User: What surface does this minibinder cover on its target, an Lrp/AsnC family transcriptional regulator from a Bacillota bacterium?

Target: MNGYVLDEFDREIIRLLQQDGRMPFLTIANQLGLAEGTVRRRVAKLRSEGLLKIVGIADPFKVGLQTVAIVGLKVERGKIEAIAKEVSSLKEVRYAALSTGNYDLVVEVVVSSNDELLTFLVDKLSEIPGISNTGTSVVLKVAKEDLAWDV

Starting binder: SRLKRRFAKRLSSAVREAEENGENLAEAVREALESINEEVRRNPSPEGERVLRIVESLAESFRRQAEAQQ

Here is the predicted structure of the unmutated complex.
Amino acid sequence: MNGYVLDEFDREIIRLLQQDGRMPFLTIANQLGLAEGTVRRRVAKLRSEGLLKIVGIADPFKVGLQTVAIVGLKVERGKIEAIAKEVSSLKEVRYAALSTGNYDLVVEVVVSSNDELLTFLVDKLSEIPGISNTGTSVVLKVAKEDLAWDV
Amino acid sequence: SRLKRRFAKRLSSAVREAEENGENLAEAVREALESINEEVRRNPSPEGERVLRIVESLAESFRRQAEAQQ
Repeated sequence: MNGYVLDEFDREIIRLLQQDGRMPFLTIANQLGLAEGTVRRRVAKLRSEGLLKIVGIADPFKVGLQTVAIVGLKVERGKIEAIAKEVSSLKEVRYAALSTGNYDLVVEVVVSSNDELLTFLVDKLSEIPGISNTGTSVVLKVAKEDLAWDV
Repeated sequence: SRLKRRFAKRLSSAVREAEENGENLAEAVREALESINEEVRRNPSPEGERVLRIVESLAESFRRQAEAQQ
């Protein structure tokens, strides 16, 4: 096994930081019975190995990006990787995944209006050769969006 | 391309006008789609047909959005 191996202290640190990404390292240390320096080093390692990312998350609806759409793409044989790369480079795309089922790619698009969604689909998405079909679902309401998970 | 930008402008105008006037968004897009479909029929091209398919999918989504708001 060539990767970093999580121990239980690492898991507890991740759990705490998923609840509050700004929790002071001293607070974490006190809760876990560790020295503050140990927590600092463990967090630095978790981040450098890519196991933990600490970011601020804004709600797109509350900050004026009020149109979210899930776009399924059917693509020509042999072009899925190139199309995925191109789609992933677009700033309006928050999420892109290669998938099974009725679509080859599933893409989440976030913009400020239906007009901007239309413009994006026609001006940017249609520029990508090899997309044979699309299915667009405009999000009516977000029922759950949770990036934390049980480690 | 020029064809895509012309279609995008036509659709964008229809969407914006419908939203500003409180009109049925799905109906406005459907009417613009009929106009685009006529143009694609007269001058078929792979690009035009691709844009048409994208717009058809979006029009259906706007129709369902309107239904959900009833």

Model: Mainly through its first and third helices, it covers a target helix running from N114 to E127, the following loop, and a strand from S132 to V138, with L140 just beyond. Here, residues numbered above 70 are the target's, and all swaps are in the binder. The structures and every shift in binding are computed, with no measurement to confirm them.

User: The first step combines K4Y, R16Y, R50Q and L58I. K4 and R16 form salt bridges with E127 and D115, R50 grazes S126 and I131, and L58 rests against L117, L118 and L121. Does this hurt or help?

Model: It hurts predicted binding, and the binder has no reliable placement. Removing positive charges and reshaping a hydrophobic contact could both matter, but their effects can't be separated.

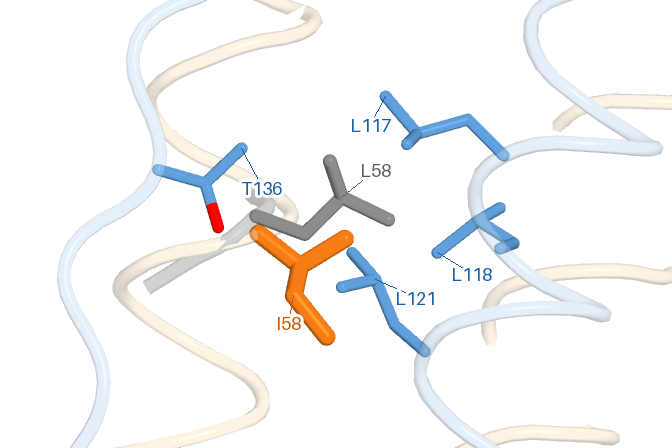
L58I beside L117, L118 and L121, with the old side chain gray, the new one orange and target residues blue. The close-ups each come from a single predicted structure, whose polar contacts are dashed; the discussion ignores those that don't recur across predictions.

User: S57 hydrogen-bonds to the T136 backbone. Could S57D cost the binder some grip?

Model: No, the predicted grip stays about as before. Aspartate keeps that bond, adds one to the T136 side chain and touches G135. The cost of stripping water from its charge may offset the gain.

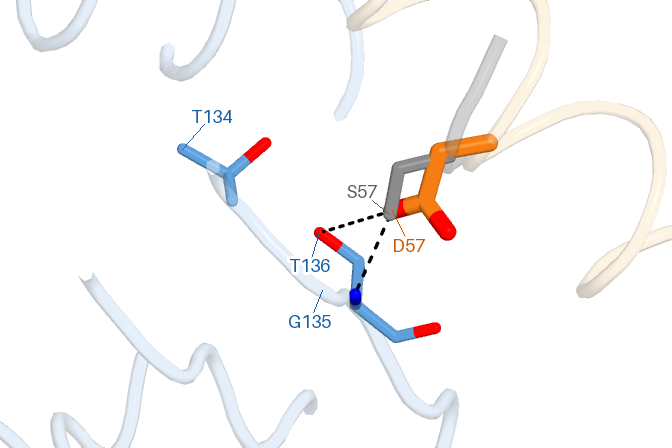
S57D beside T134, G135 and T136.

User: E19 hydrogen-bonds to N114. Is E19V a good or bad idea?

Model: Bad; predicted binding drops, and the pose becomes uncertain. Valine is short and nonpolar, so the likely cause is losing that bond.

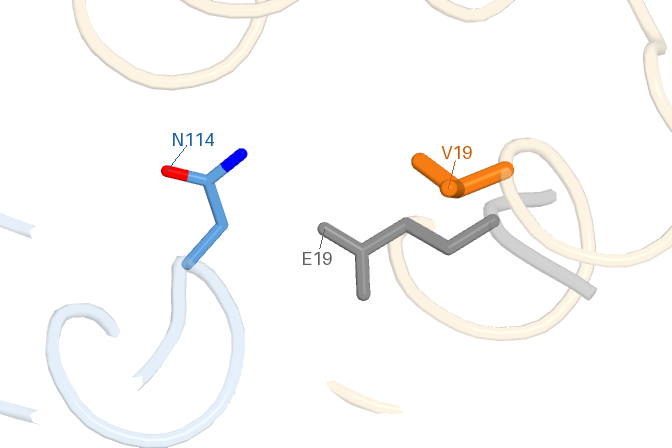
E19V, laid onto the earlier design's pose, near N114.

User: S61 hydrogen-bonds to the backbone of T136 and V138. Does S61Q hurt or help?

Model: Neither, in the prediction. Glutamine only skims T136, S137 and V138, which suggests serine's bonds are dispensable.

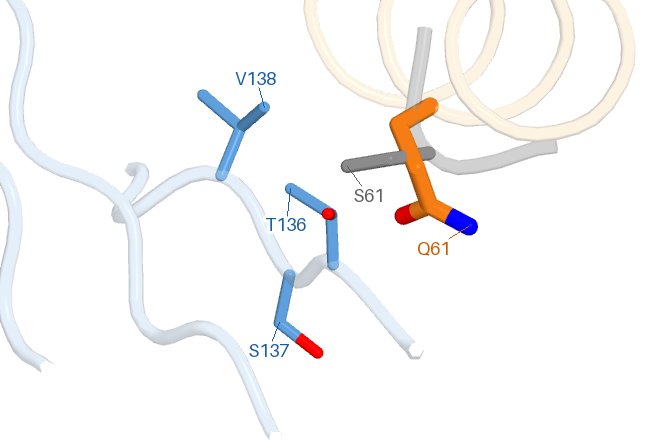
S61Q beside T136, S137 and V138.

User: L11 leans on L118, E19 bonds to N114, R50 brushes S126 and I131, and S61 bonds to the strand. Could L11F, E19L, R50Y and S61T together weaken the grip?

Model: Yes, the predicted grip loosens, with no dependable pose. Leucine can't hydrogen-bond to N114 either, though the other swaps may contribute.

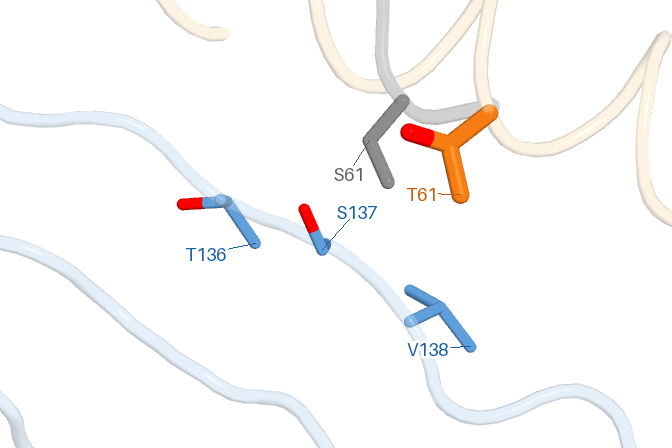
S61T beside T136, S137 and V138.

User: L58 nestles against L117, L118 and L121. Is L58E good or bad for binding?

Model: Bad; expected affinity falls, and the placement is unclear. Burying a charge among leucines is probably costly.

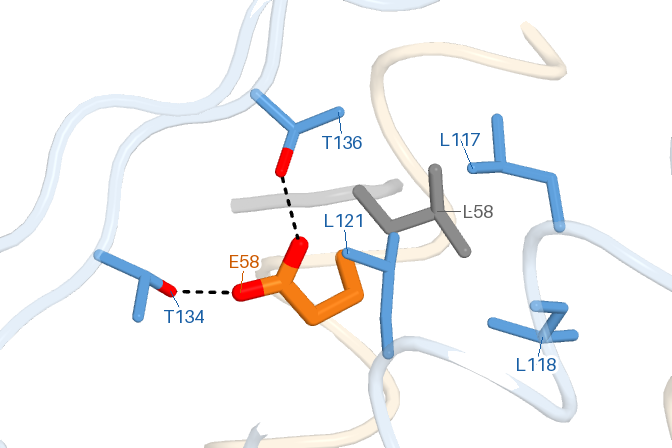
L58E beside L117, L118 and L121.

User: Next come E19L, L25V, L58Y and F62P. E19 bonds to N114, L25 grazes it, L58 meets the leucines, and F62 lies against N114 and V138. Do they help or hurt?

Model: They hurt predicted binding, leaving no trustworthy pose. Tyrosine may crowd the leucines and proline may disrupt the third helix, but no single swap can be blamed.

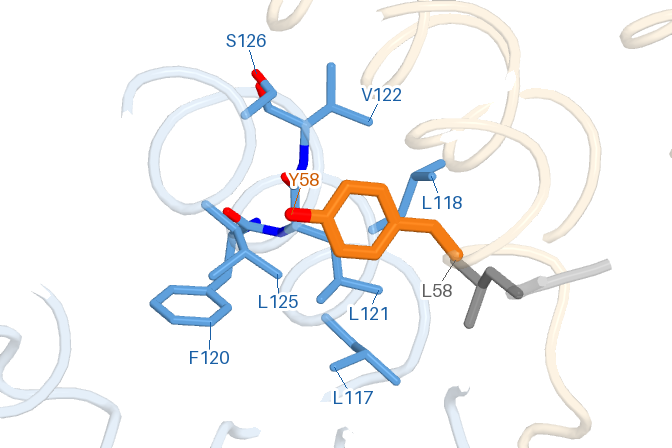
L58Y, laid onto the earlier design's pose, near L117, L118 and L121.

User: K4 forms a salt bridge with E127. Could K4R cost some grip?

Model: No, the modelled grip is much the same. Arginine pairs with both D123 and E127 and touches V122 and S126, while V51 gains contact with V122 and I54 with T134. Exposed salt bridges often add little, which may explain this.

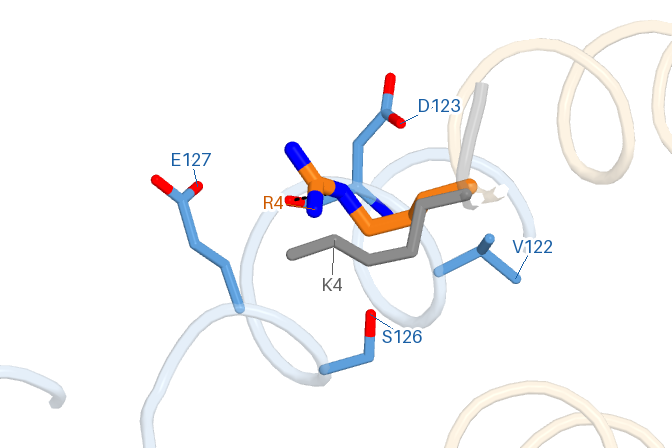
K4R beside V122, D123, S126 and E127.

User: L11, in the first helix, sits against L118. Is L11P a good or bad idea?

Model: Good; predicted affinity rises, making this the current lead. Proline still touches L118. S12 now bonds to T119, R16 leans on D115 and E19 bonds to the N114 backbone, although A68 leaves L140. Proline usually strains a helix, but here it may reseat this one favorably.

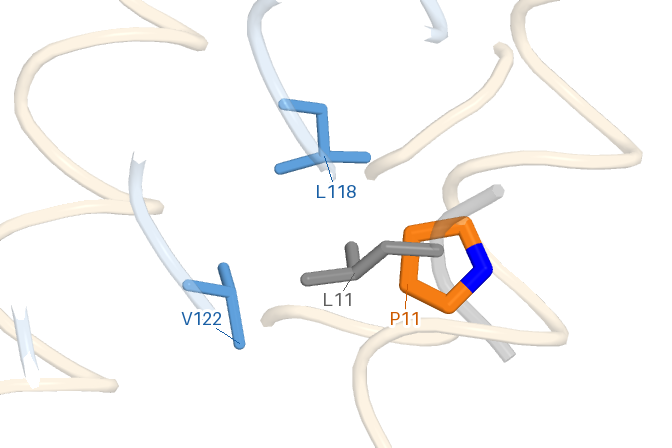
L11P beside L118 and V122.

User: In the current lead, R50 touches S126 and hydrogen-bonds to its backbone. Does R50F help or hurt?

Model: It hurts, by prediction. The ring contacts S126, I131, N133 and T134, and F62 and A68 gain contact with V138 and L140. However, the backbone bond and K4's bridge to E127 disappear. The added packing apparently can't replace arginine's polar hold.

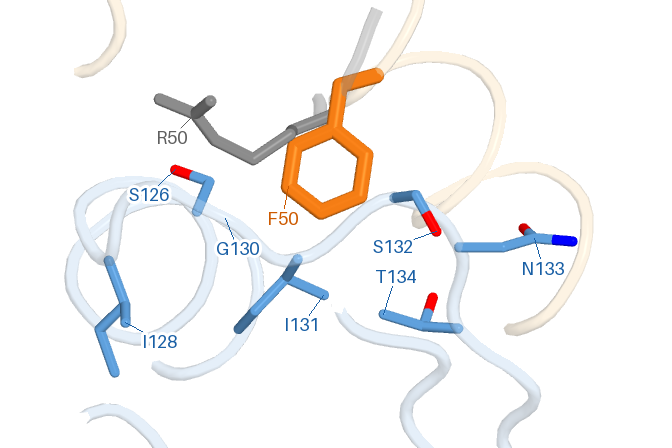
R50F beside S126, I131, N133 and T134.

User: S12 hydrogen-bonds to T119. Could S12L loosen the grip?

Model: No, the predicted grip holds. Leucine settles against L118, as does V15, while E19 bonds to the D115 backbone and F62 reaches V138. K4 loses E127 and A8 loses V122, so gains and losses seem to cancel.

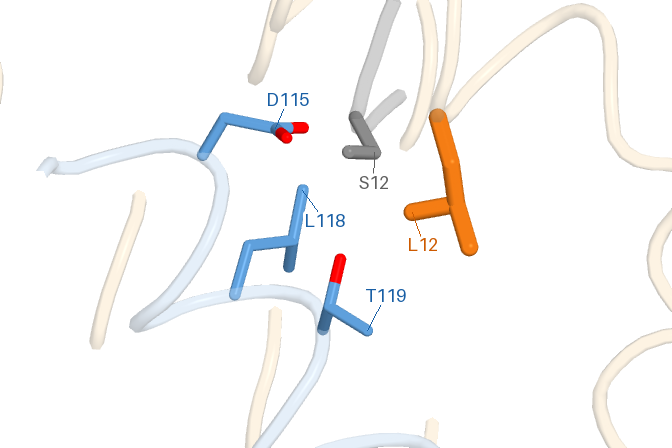
S12L beside D115, L118 and T119.

User: S57 still bonds to the T136 backbone. Is S57D good or bad in the current lead?

Model: Neither, really; computed binding holds steady. Aspartate keeps that bond and adds others to T134 and T136. E19 reaches the D115 backbone and V55 meets L118, but K4 and A8 lose their partners, perhaps evening things out.

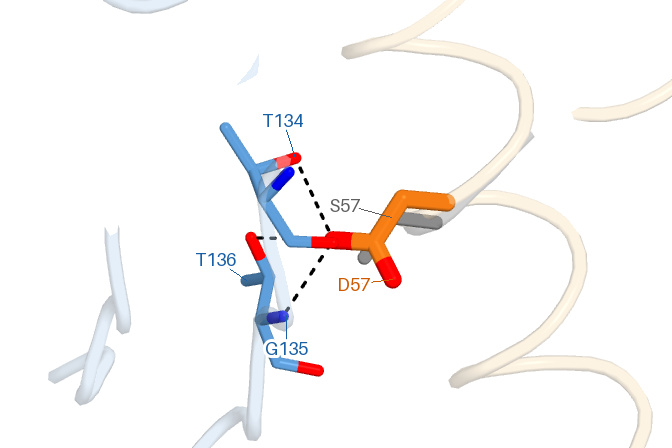
S57D beside T134, G135 and T136.

User: S1 bonds through its backbone to E127, R16 pairs with D115, I54 lies against L121 and S126, and S61 bonds to the strand. Do S1A, R16I, I54M and S61G together hurt or help?

Model: They hurt predicted binding severely, and no credible pose emerges. Lost charge, altered packing and a helix loosened by glycine are all possible causes.

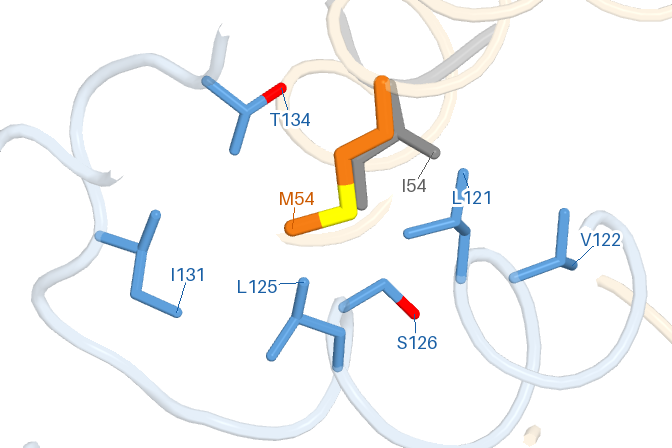
I54M beside L121, V122, L125 and S126.

User: R16 touches D115 and forms a salt bridge with it. Could R16K cost some grip?

Model: No, the expected grip is about unchanged. Lysine stays against D115 without the bridge, so a nearby positive charge may suffice.

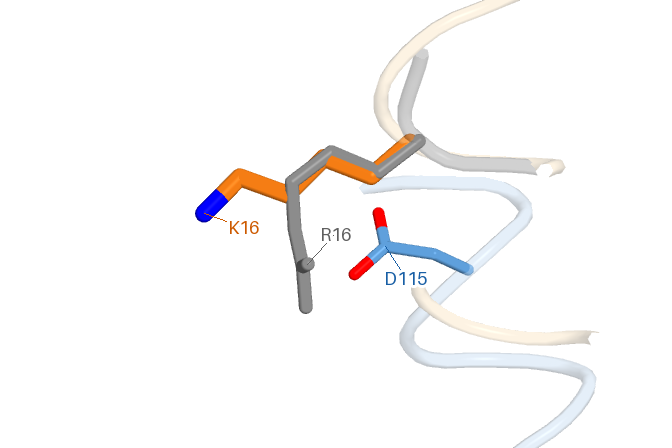
R16K beside D115.

User: R50 holds the S126 backbone. Is R50A a good or bad idea?

Model: Bad; predicted binding drops sharply, and the placement becomes doubtful. Alanine offers neither arginine's hydrogen bond nor phenylalanine's packing, which may explain the larger loss.

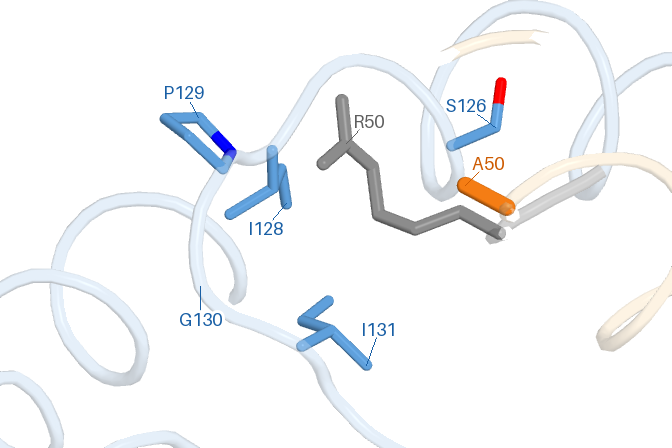
R50A beside S126 and I131.

User: Q65 rests on L140. Does Q65N hurt or help?

Model: It hurts in the model, which finds no settled pose. Asparagine is one carbon shorter and may fall short of L140.

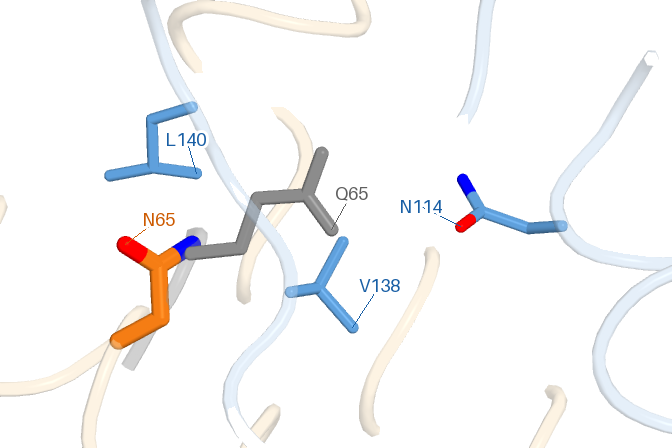
Q65N beside V138 and L140.

User: S12 bonds to T119, E19 bonds to N114 near the like-charged D115, V55 skims L118 and V122, and S61 bonds to the strand. Could S12N, E19D, V55N and S61A weaken the grip?

Model: Yes, the predicted grip slackens, and the pose is unreliable. Aspartate may be too short for N114, and asparagine may suit the hydrophobic patch poorly, but neither is tested alone.

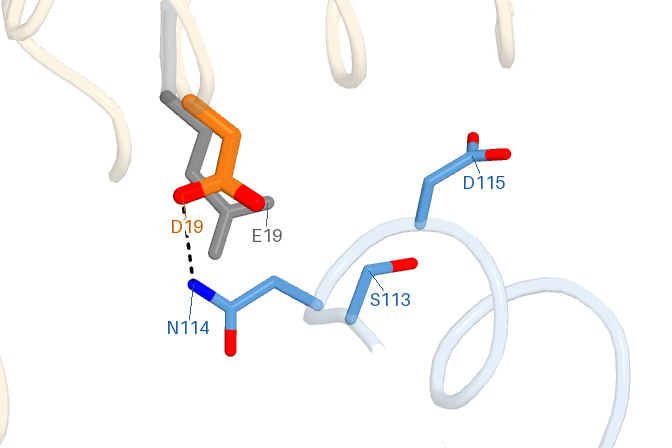
E19D beside S113, N114 and D115.

User: F62 lies against N114. Is F62W good or bad for binding?

Model: Good; predicted affinity rises greatly, and this becomes the current lead, with L11P retained. Tryptophan keeps the contact and adds a hydrogen bond to N114. Its ring NH, which phenylalanine lacks, is a likely reason.

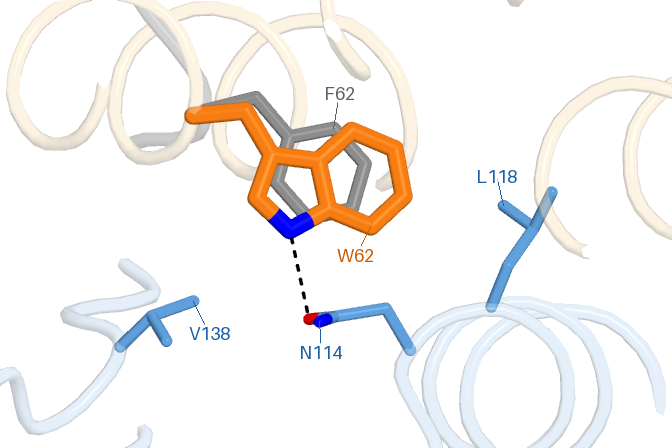
F62W beside N114, L118 and V138.

User: K4 pairs with E127, N24 has no lasting target contact, and S57 and S61 bond to the backbone of T136 and V138, respectively. Do K4R, N24S, S57D and S61A together help or hurt?

Model: They help predicted binding, and all join the current lead. R4 keeps the bridge and leans on E127, D57 bonds to T134 and T136, and A61 touches T136. S24 stays clear of the target, and S12 loses its bond to T119. K4R and S57D each change little alone in earlier designs, so the credit can't be assigned.

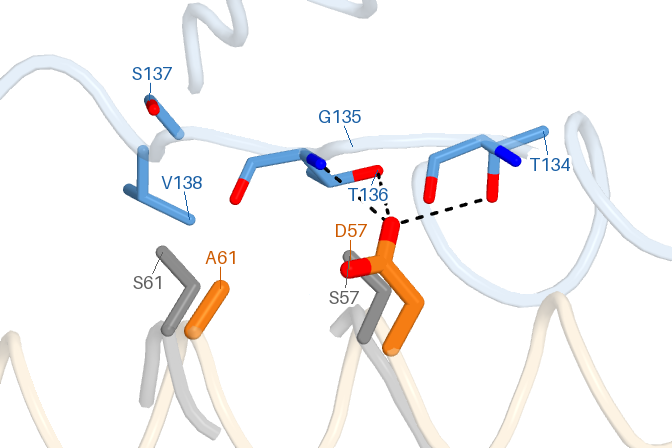
S57D and S61A beside T134, G135, T136 and V138.

User: Which design is best overall?

Model: This one, carrying K4R, L11P, N24S, S57D, S61A and F62W. It is predicted to bind far better than the start, with a confidently modelled interface.

Final binder: SRLRRRFAKRPSSAVREAEENGESLAEAVREALESINEEVRRNPSPEGERVLRIVEDLAEAWRRQAEAQQ

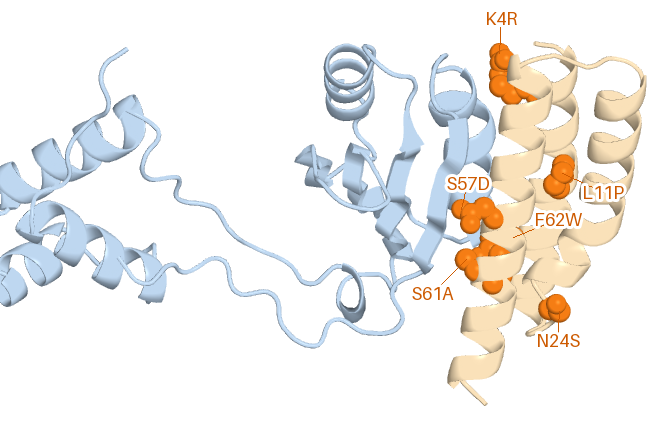
The final complex, with the target pale blue, the binder pale orange and side chains that differ from the start as orange spheres.

User: What does this target want from a binder?

Model: The predictions favor a hydrophobic center with polar anchors around it. L58 and I54 cover the target's leucine patch, with A8 and V51 against V122. Target N114 suits hydrogen-bonding partners with enough reach: tryptophan at 62 and glutamate at 19. Arginine at 50 holds the S126 backbone, and glutamine at 65 reaches L140.

Lysine or arginine serves at 4 and 16, facing E127 and D115. Along the strand, 57 accepts serine or aspartate, and 61 can do without its hydroxyl. Proline is favored at 11, though that may be peculiar to this helix.

The predictions argue against a negative charge at 58, a short nonpolar residue at 19, shortening 65, and replacing R50 with phenylalanine or, especially, alanine. Extra contacts alone don't reliably improve predicted binding.